# A minibinder against a sugar transferase from Verrucomicrobiota

Target, undecaprenyl-phosphate 4-deoxy-4-formamido-L-arabinose transferase: MAGLYRSHRDTSRLTRSVIVPFYNEEDCVVGVLEEIRKAQPTAEIIAVDDGSKDQTWERIGTVSGVTGLRLRENRGQSAAMYAGLQHASGEVCVLMDGDGQNDPADIDALISKLNQADIVCGYRATRKDTWSRRIASKVANAIRRIFLDDGVRDTGCSLKVFSRPCVELLVPFNGLHRYLPAIFKKAGLTIAEVPVNHRPRTQGTSKYTNWNRAIRGIYDLIGVAWLLNRKIRFPQTELRAARKQ

Starting binder: MSEEERFFERMKRHTMELADVPEEEAEAFLRRESGFRFRGGVFPDDDLDDDEAEAVEQLFGFTYLLERLEQ

Structure prediction before any mutation:
């Protein structure tokens, strides 16, 4: 599966599945889905309702041309994403957030890069470049490099594109959605980054005490580092067909 | 110096090392971008975006882990 589409000069003709998780997004879900459908009129759109308690599920059902998938209970963004990927039928999978921050007009730019890399990630090209943001990026990257050594620089953008067979490399665990580039790179896949338009959040952020979040973050880093160091990486193999009589 | 102040100083030192910045910039970063006020550890609601908050949280956990390993 490495390099699967690199011989395709025009990757724009590959069939696409756009996977979008939602949790309690009744106010924006229709607008998000309609914008995706307008930008990607021939794509399979899979809206995954992660056990919402509001009208999210019902409102997904009002958007024509969208496949709805509902988890019976909330299980988190990684679970919703993974469930949607398991139902994708397109040659290419596109991951997006459901909060309106990703711009679906950028999807074509990511898909065009599949002739150069196995996974294509968006990065936020128009972010305000402050001294504090530069320090934050350096700190986060340095800590991640100690545990993962994956070379990925911007994990903040959720817009990602990869071939559907890459889904077989994924093991479902909470936090999976943050570690896709690390998992794919450890499996020998190449990564490209494309500048994308990152828009303001339609919902506020949740805040916790630093203590609880800090412990969880390190636990996840250690766990992913352990997992990636124990995964089997298959070399290129030579097949010699059995001779018939 | 209190335990919180000692921990803040270690976070500052790690920030200097990980980001390769002088002490003044590391301290300004921690005071501005963390939910962690000096002496209080109070999390200001409007000072961080999600990426900056994640970086401070990872730095906090990293500093905590190293402190435990040294004991």
């Amino acid at each position: 599966m490495a390099g699967l589409y690199r011989s395709h000069r025009d990757t724009s003709r590959l069939t696409r599945s756009v996977i979008v998780p939602f949790y309690n997004e009744e106010d924006c879900v229709v607008g998000v889905l309609e914008e995706i459908r307008k930008a990607q009129p021939t794509a399979e759109i899979i809206a995954v309702d992660d056990g919402s308690k509001d009208q999210t599920w019902e409102r997904i059902g009002t958007v024509s041309g969208v496949t709805g998938l509902r988890l019976r209970e909330n299980r988190g963004q990684s679970a919703a994403m993974y469930a949607g990927l398991q139902h994708a039928s397109g040659e290419v999978c596109v991951l997006m957030d459901g909060d309106g921050q990703n711009d679906p007009a950028d999807i074509d730019a990511l898909i065009s890069k599949l002739n150069q890399a196995d996974i294509v990630c968006g990065y936020r090209a128009t972010r305000k470049d402050t001294w504090s943001r530069r320090i934050a990026s350096k700190v986060a990257n340095a800590i991640r490099r100690i545990f993962l050594d994956d070379g990925v620089r911007d994990t903040g953008c959720s817009l990602k594109v990869f071939s559907r067979p890459c889904v077989e490399l994924l093991v479902p665990f909470n936090g999976l959605h943050r570690y896709l580039p690390a998992i794919f790179k450890k499996a020998g896949l190449t990564i490209a980054e494309v500048p994308v338009n990152h828009r303001p959040r339609t919902q506020g952020t949740s805040k916790y005490t630093n203590w609880n979040r800090a412990i969880r973050g390190i636990y996840d880093l250690i766990g992913v580092a352990w997992l990636l160091n124990r995964k089997i990486r298959f070399p290129q193999t030579e097949l010699r067909a059995a001779r018939k009589q | 110096m209190s335990e919180e102040e000692r921990f803040f100083e270690r976070m500052k030192r790690h920030t200097m090392e990980l980001a390769d910045v002088p002490e003044e910039e590391a301290e300004a970063f921690l005071r501005r971008e963390s939910g962690f006020r000096f002496r209080g550890g109070v999390f200001p609601d409007d000072d961080l975006d999600d990426d900056e908050a994640e970086a401070v949280e990872q730095l906090f956990g990293f500093t905590y882990l190293l402190e435990r390993l040294e004991q």

The site has two largely nonpolar helical stretches, Trp131 to Phe147 and Trp211 to Ile222, bordered by Arg124, Arg133, Arg201 and Arg213. The 71-residue binder meets it with three helices and their loops; all residues numbered above 71 are the target's. Every structure and binding outcome here is computed, not measured. Each trial is compared with the baseline, the best design so far.

## Trial 1. Positions 29, 36 and 52

Tyrosine stands in place of Phe29, and aspartate in place of both Phe36 and Glu52. Phe29 rests on Ser132, Ile135 and Ala136, while Phe36 has no lasting contact. Glu52 hydrogen-bonds to Ser132 and the Arg133 backbone.

Predicted binding worsens greatly, and no reliable pose emerges. The shorter acid may fall short of its partners, but the replacements cannot be judged separately.

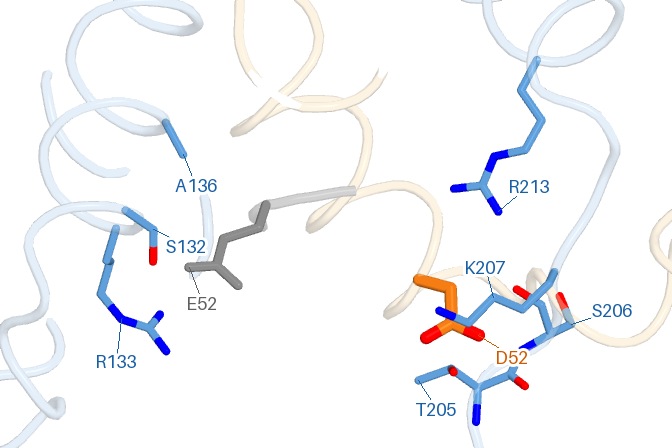
Aspartate in place of Glu52, overlaid on the baseline pose near Ser132, Arg133 and Ala136, with the old side chain gray, the new orange and target residues blue. Each close-up shows one of several predicted models, with close polar atoms joined by dashes; the discussion ignores those that don't recur across predictions.

## Trial 2. Positions 53 and 58

The third helix takes arginine in place of Ala53, which has no regular partner, and methionine in place of Gln58, which lies against Ile143.

The modelled effect on binding is strongly favorable, and this design becomes the baseline. Arg53 reaches Thr209, and Met58 spreads across Ala140, Ile143 and Arg144. A flexible nonpolar chain plausibly suits this patch better than an amide, though either replacement could be responsible. The gain comes despite Glu33 leaving Ser132 and Asp50 losing its salt bridge to Arg201.

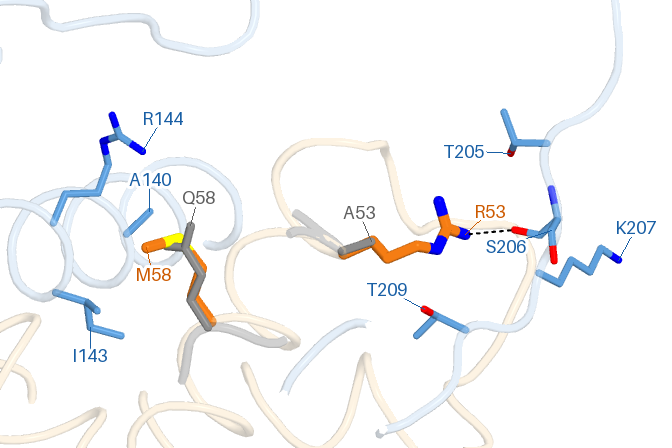
Methionine in place of Gln58 and arginine in place of Ala53, with Ala140, Ile143, Arg144 and Thr209.

## Trial 3. Positions 28, 55 and 57

Valine appears in place of Ala28, leucine in place of Ala55 and alanine in place of Glu57. The original alanines touch Trp131 and Ala136, respectively. Glu57 hydrogen-bonds to Thr209, pairs with Arg213 and lies against Ala214.

The binder's predicted hold loosens sharply, leaving no trustworthy pose. Alanine cannot make the polar bonds of Glu57, and the larger side chains may crowd close-fitting surfaces.

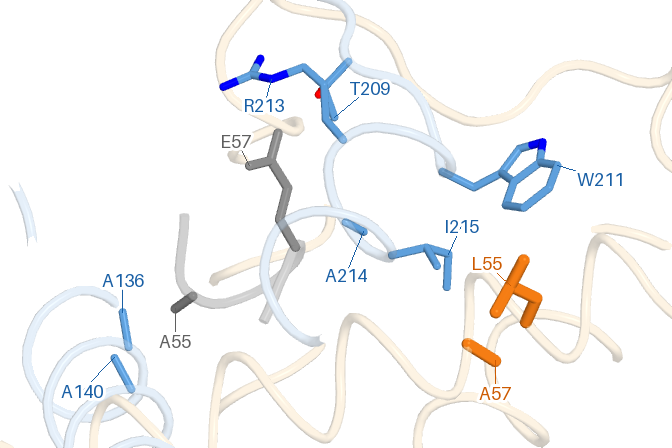
Leucine in place of Ala55 and alanine in place of Glu57, overlaid on the baseline pose near Ala136, Thr209 and Arg213.

## Trial 4. Positions 28, 38 and 53

This trial puts glycine in place of Ala28, alanine in place of Phe38 and lysine in place of Arg53. Ala28 touches Trp131 and Arg53 touches Thr209; Phe38 has no stable partner.

For predicted binding, the set is neutral, and the baseline stays. Gly28 only grazes Trp131, Arg32 loses that tryptophan, and Lys53 just brushes Ser206. The weakened contacts appear to be peripheral.

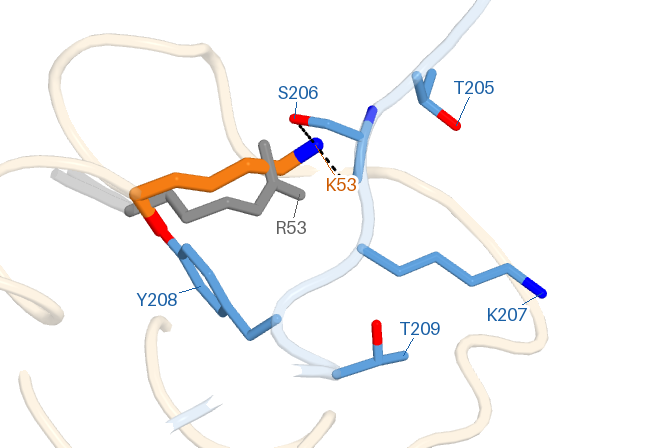
Lysine in place of Arg53, beside Ser206 and Thr209.

## Trial 5. Positions 25, 44 and 59

Glutamine stands in place of Glu25, glutamate in place of Pro44 and phenylalanine in place of Leu59. Glu25 skims Trp131 and Ile135, Pro44 skims Lys207, and Leu59 sits on Val139.

Computed binding worsens markedly, with no dependable pose. A rigid ring may not fit where leucine meets Val139, although losing the proline could also alter the loop.

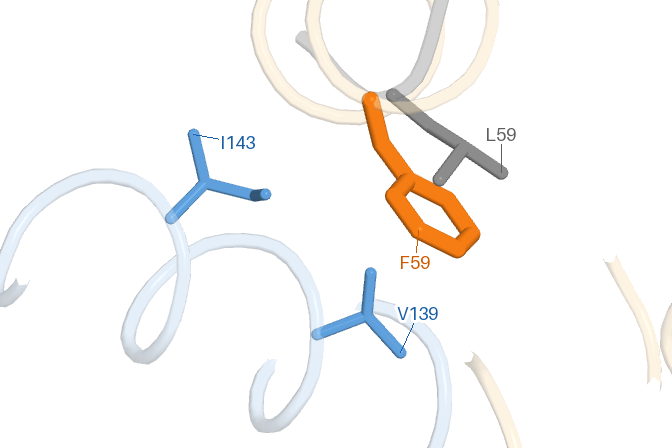
Phenylalanine in place of Leu59, with Val139 and Ile143.

## Trial 6. Positions 43, 44 and 46

The binder's long loop takes leucine in place of Phe43, threonine in place of Pro44 and glutamine in place of Asp46. Phe43 rests on Thr209, and the others graze Lys207.

The predicted effect on binding is essentially null, so none is kept. Leu43 and Gln46 brush Lys207, while Thr44 has no lasting contact. These loop side chains seem to contribute little, and proline is evidently dispensable here.

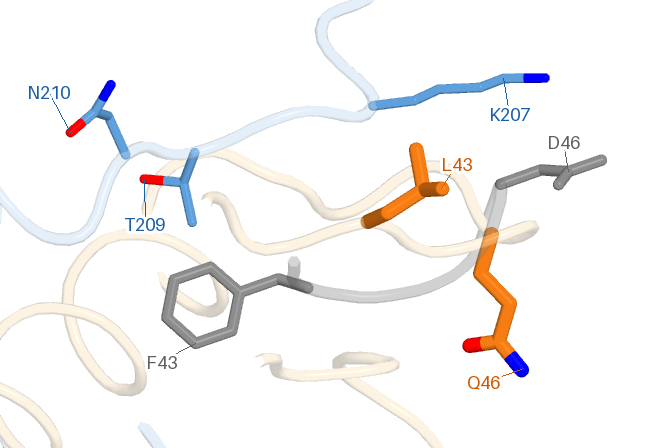
Leucine in place of Phe43 and glutamine in place of Asp46, near Lys207, Thr209 and Asn210.

## Trial 7. Positions 29, 49 and 62

Isoleucine appears in place of Phe29, glutamate in place of Asp49 and tyrosine in place of Phe62. Phe29 covers Ser132, Ile135 and Ala136, Asp49 pairs with Arg133, and Phe62 lies on Ile143 and Ile146.

The modelled hold loosens greatly. Ile29 and Tyr62 keep the same neighbors, while Glu49 switches to Arg124 and Arg127. Phe7 gains Trp211 and Glu25 settles on Trp131, but Arg32 leaves Trp131 and Glu57 leaves Ala214. These exchanges do not readily explain so large a decline.

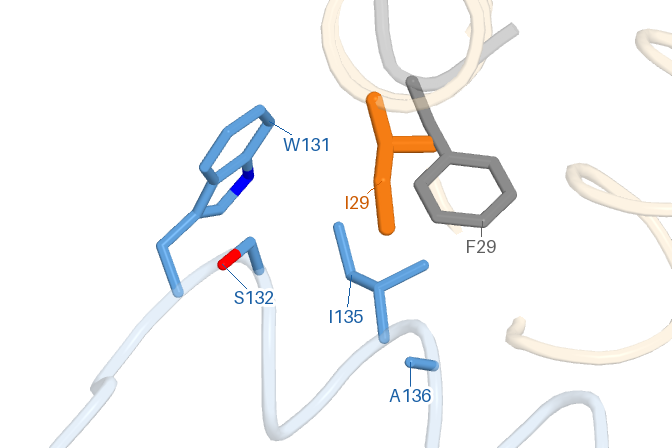
Isoleucine in place of Phe29, with Trp131, Ser132, Ile135 and Ala136.

## Trial 8. Positions 25, 32 and 41

This trial puts aspartate in place of both Glu25 and Gly41, and threonine in place of Arg32. Glu25 skims Trp131 and Ile135, and Gly41 skims Thr209. Arg32 lies against Trp131 and hydrogen-bonds to Ser132.

For binding, the combination is predicted to be neutral, and the baseline stands. Both aspartates retain the glancing contacts, while Thr32 has no regular partner. The Arg32 hydrogen bond therefore looks expendable.

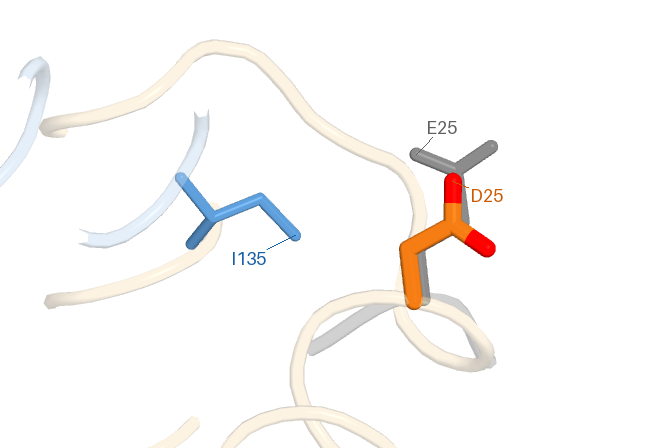
Aspartate in place of Glu25, beside Ile135.

## Trial 9. Positions 29, 52 and 62

Aspartate stands in place of Phe29, phenylalanine in place of Glu52 and leucine in place of Phe62. The original rings cover the Ile135 and Ile143 patches, respectively. Glu52 hydrogen-bonds to Ser132 and touches Ala136.

Predicted binding worsens severely, and the pose is unresolved. Each replacement is a plausible cause: a charge on a nonpolar patch, a ring unable to supply the hydrogen bond, and a smaller cover for the isoleucines.

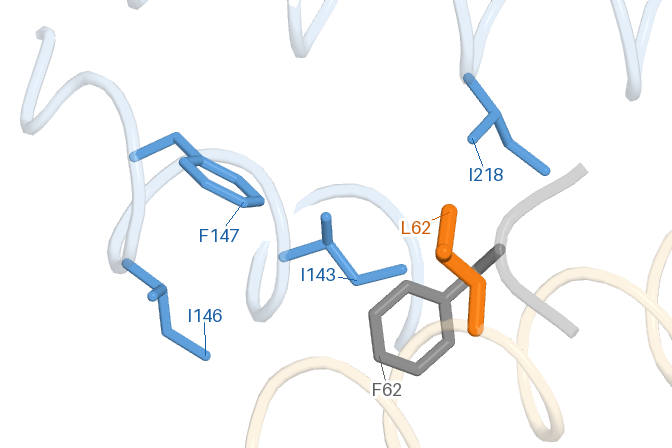
Leucine in place of Phe62, with Ile143, Ile146, Phe147 and Ile218.

## Trial 10. Positions 43, 51 and 65

The binder takes tyrosine in place of Phe43, glutamate in place of Asp51 and phenylalanine in place of Leu65. The original residues meet Thr209, Arg124 and Ile222, respectively, Asp51 through a salt bridge.

The computed effect on binding is strongly unfavorable, with no credible pose. The longer acid may misplace its charge among the target's arginines, but this is conjecture.

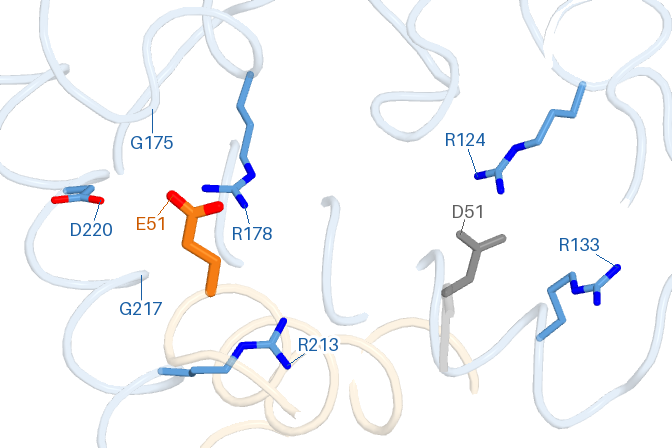
Glutamate in place of Asp51, overlaid on the baseline pose near Arg124, Arg133 and Arg213.

## Trial 11. Positions 57 and 61

Proline appears in place of Glu57, the partner of Thr209, Arg213 and Ala214. Alanine appears in place of Gly61, which grazes Ala214, Ile215 and Ile218.

The predicted hold loosens. Neither new residue keeps a stable contact, and the binder shifts. Asp49, Asp51 and Glu52 lose their bonds to Arg133, Arg124 and Ser132, and Asp49 approaches the like-charged Asp154. New contacts from Asp47 to Arg127 and Leu48 to Arg133 apparently fail to compensate. Proline removes a charge and may also distort the helix.

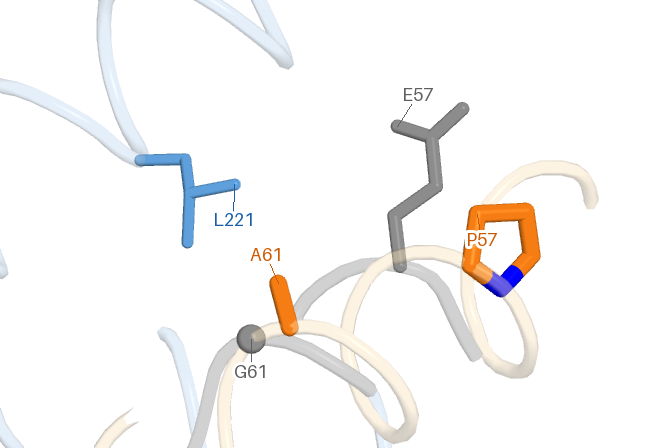
Proline in place of Glu57 and alanine in place of Gly61, near Leu221, with the old binder overlaid on the new pose.

## Trial 12. Positions 52, 57 and 62

This trial puts glycine in place of Glu52, arginine in place of Glu57 and lysine in place of Phe62. The glutamates bond to Ser132 and to Thr209 and Arg213, respectively; Phe62 covers Ile143 and Ile146.

For modelled binding, the set is highly detrimental, and no convincing pose remains. Arg57 would probably repel Arg213, Lys62 would bring charge to a nonpolar patch, and glycine has no side chain to offer Ser132.

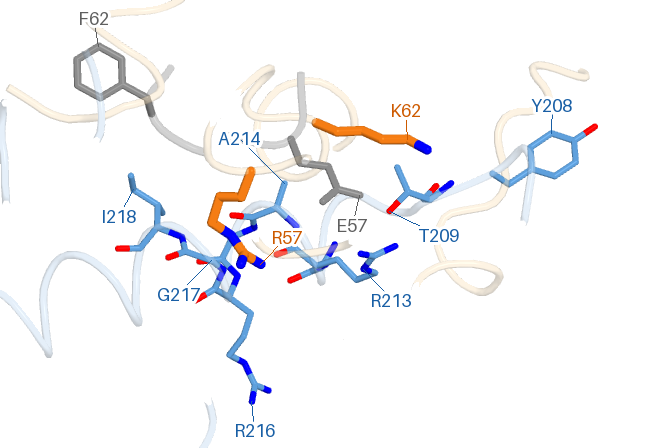
Lysine in place of Phe62 and arginine in place of Glu57, overlaid on the baseline pose near Arg213, Ala214 and Ile218.

## Trial 13. Positions 22, 45 and 60

Serine stands in place of Pro22, alanine in place of Asp45 and tyrosine in place of Phe60. Only Phe60 has lasting contacts, with Trp211, Ala214 and Ile215.

Predicted binding improves, and all three replacements enter the baseline. Tyr60 keeps the same partners, Ala45 brushes Lys207, Ser22 stays free, and Glu33 regains its hydrogen bond to Ser132. Tyrosine preserves the aromatic surface, but these small differences do not identify the source of the gain.

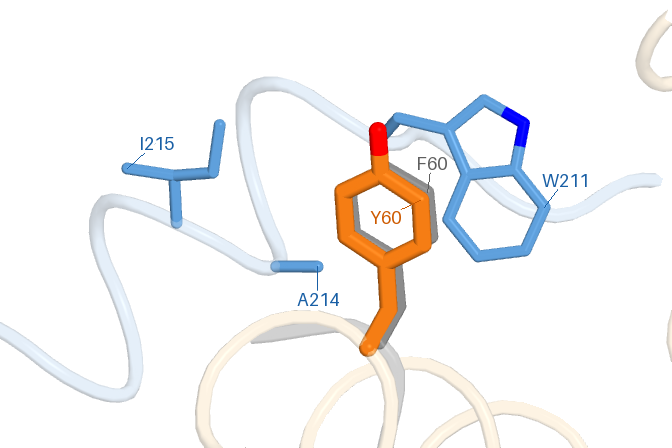
Tyrosine in place of Phe60, with Trp211, Ala214 and Ile215.

## Trial 14. Positions 42, 43 and 65

The binder takes leucine in place of Val42, glutamate in place of Phe43 and tyrosine in place of Leu65. Val42 grazes Trp211, Phe43 now has no regular partner, and Leu65 touches Ile222.

The modelled effect on binding is favorable, making this the baseline. Leu42 lies against Trp211 and forms a backbone hydrogen bond with it, while Glu43 stays free. Tyr65 spans Ile218, Tyr219 and Ile222. Nearby, Phe62 gains Phe147 and Ile218, and Tyr64 gains Tyr219. Broader nonpolar coverage is a likely reason, though ring size at position 65 cannot be assumed sufficient, since phenylalanine there accompanies the decline in trial 10.

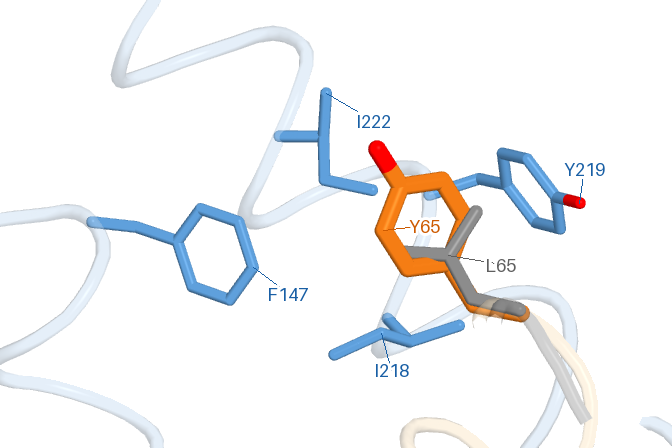
Tyrosine in place of Leu65, with Phe147, Ile218, Tyr219 and Ile222.

## Trial 15. Positions 2, 46 and 62

Threonine appears in place of Ser2, proline in place of Asp46 and tyrosine in place of Phe62. Only Phe62 is engaged, against Ile143, Ile146, Phe147 and Ile218.

The predicted hold is about unchanged, and the baseline stays. Tyr62 keeps all but Ile218, Pro46 brushes Ser206, and Thr2 is free. Tyr65 gains Phe147, and Glu52 gains Arg133. Tyrosine's tolerance here shifts suspicion in trial 7 toward Ile29 or Glu49, although the baselines differ.

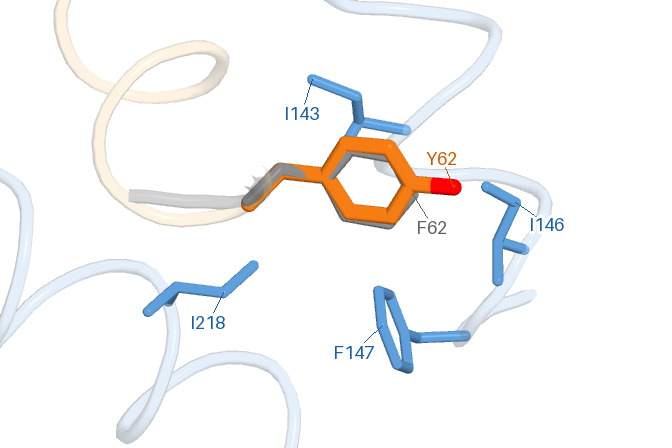
Tyrosine in place of Phe62, with Ile143, Ile146, Phe147 and Ile218.

## Trial 16. Positions 54, 57 and 59

This trial puts aspartate in place of Glu54, glutamine in place of Glu57 and histidine in place of Leu59. Glu54 grazes Thr155, and Leu59 sits on Val139. Glu57 touches Thr209 and Ala214, hydrogen-bonds to the Asn210 backbone and pairs with Arg213.

For predicted binding, the combination is strongly detrimental. Asp54 takes over Arg213, Gln57 makes only glancing contacts, and His59 hydrogen-bonds to the Val139 backbone and reaches Ile143. The binder shifts: Leu18 trades Ile143 for Lys138, Ala19 meets Ile135 and Glu25 meets Trp131, while Asp49 and Asp51 lose their salt bridges. The new bonds apparently cannot substitute for the original arrangement.

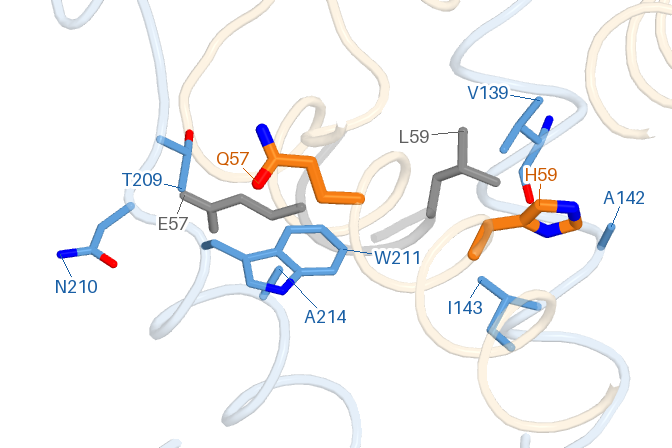
Glutamine in place of Glu57 and histidine in place of Leu59, with Val139, Ile143, Thr209 and Asn210.

## The resulting design

The best design, from trial 14, carries Ser22, Leu42, Glu43, Ala45, Arg53, Met58, Tyr60 and Tyr65. It is predicted to bind far better than the start, with a confidently modelled interface.

Final sequence: MSEEERFFERMKRHTMELADVSEEEAEAFLRRESGFRFRGGLEPADDLDDDEREAVEMLYGFTYYLERLEQ

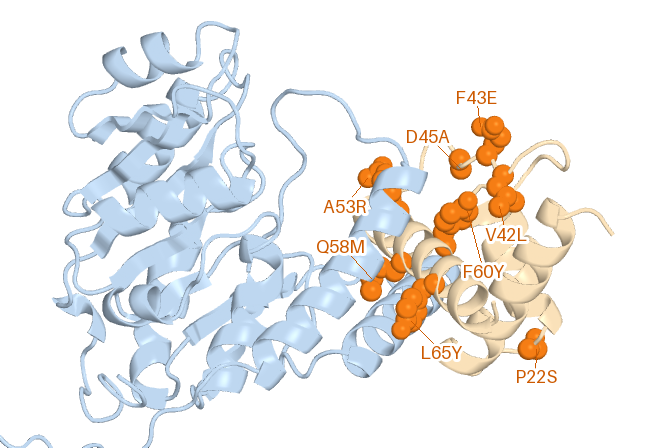
The final complex, with the target pale blue, the binder pale orange and side chains that differ from the start as orange spheres.

## What the predictions favor

The predictions favor broad nonpolar coverage of both target helices, mostly from the binder's third helix. Met58, Leu59 and an aromatic residue at 62 cover the face from Val139 to Phe147, supported by Leu18, while Phe29 covers Ile135. Leu42 and tyrosines at 60, 64 and 65 cover Trp211 to Ile222.

Around this surface they favor precisely placed acids: Asp49 at Arg133, Asp51 at Arg124, Glu52 at Ser132 and Glu57 at Arg213. Positions 32, 38, 43, 44 and 46 appear more permissive.

Every variant altering Phe29, Glu52, Glu57 or Leu59 has weaker predicted binding, although each also carries other replacements. On that evidence, avoid changing the length or charge of the anchoring acids, putting charges on the nonpolar patches, adding bulk at 55 or 59, and placing proline within the third helix.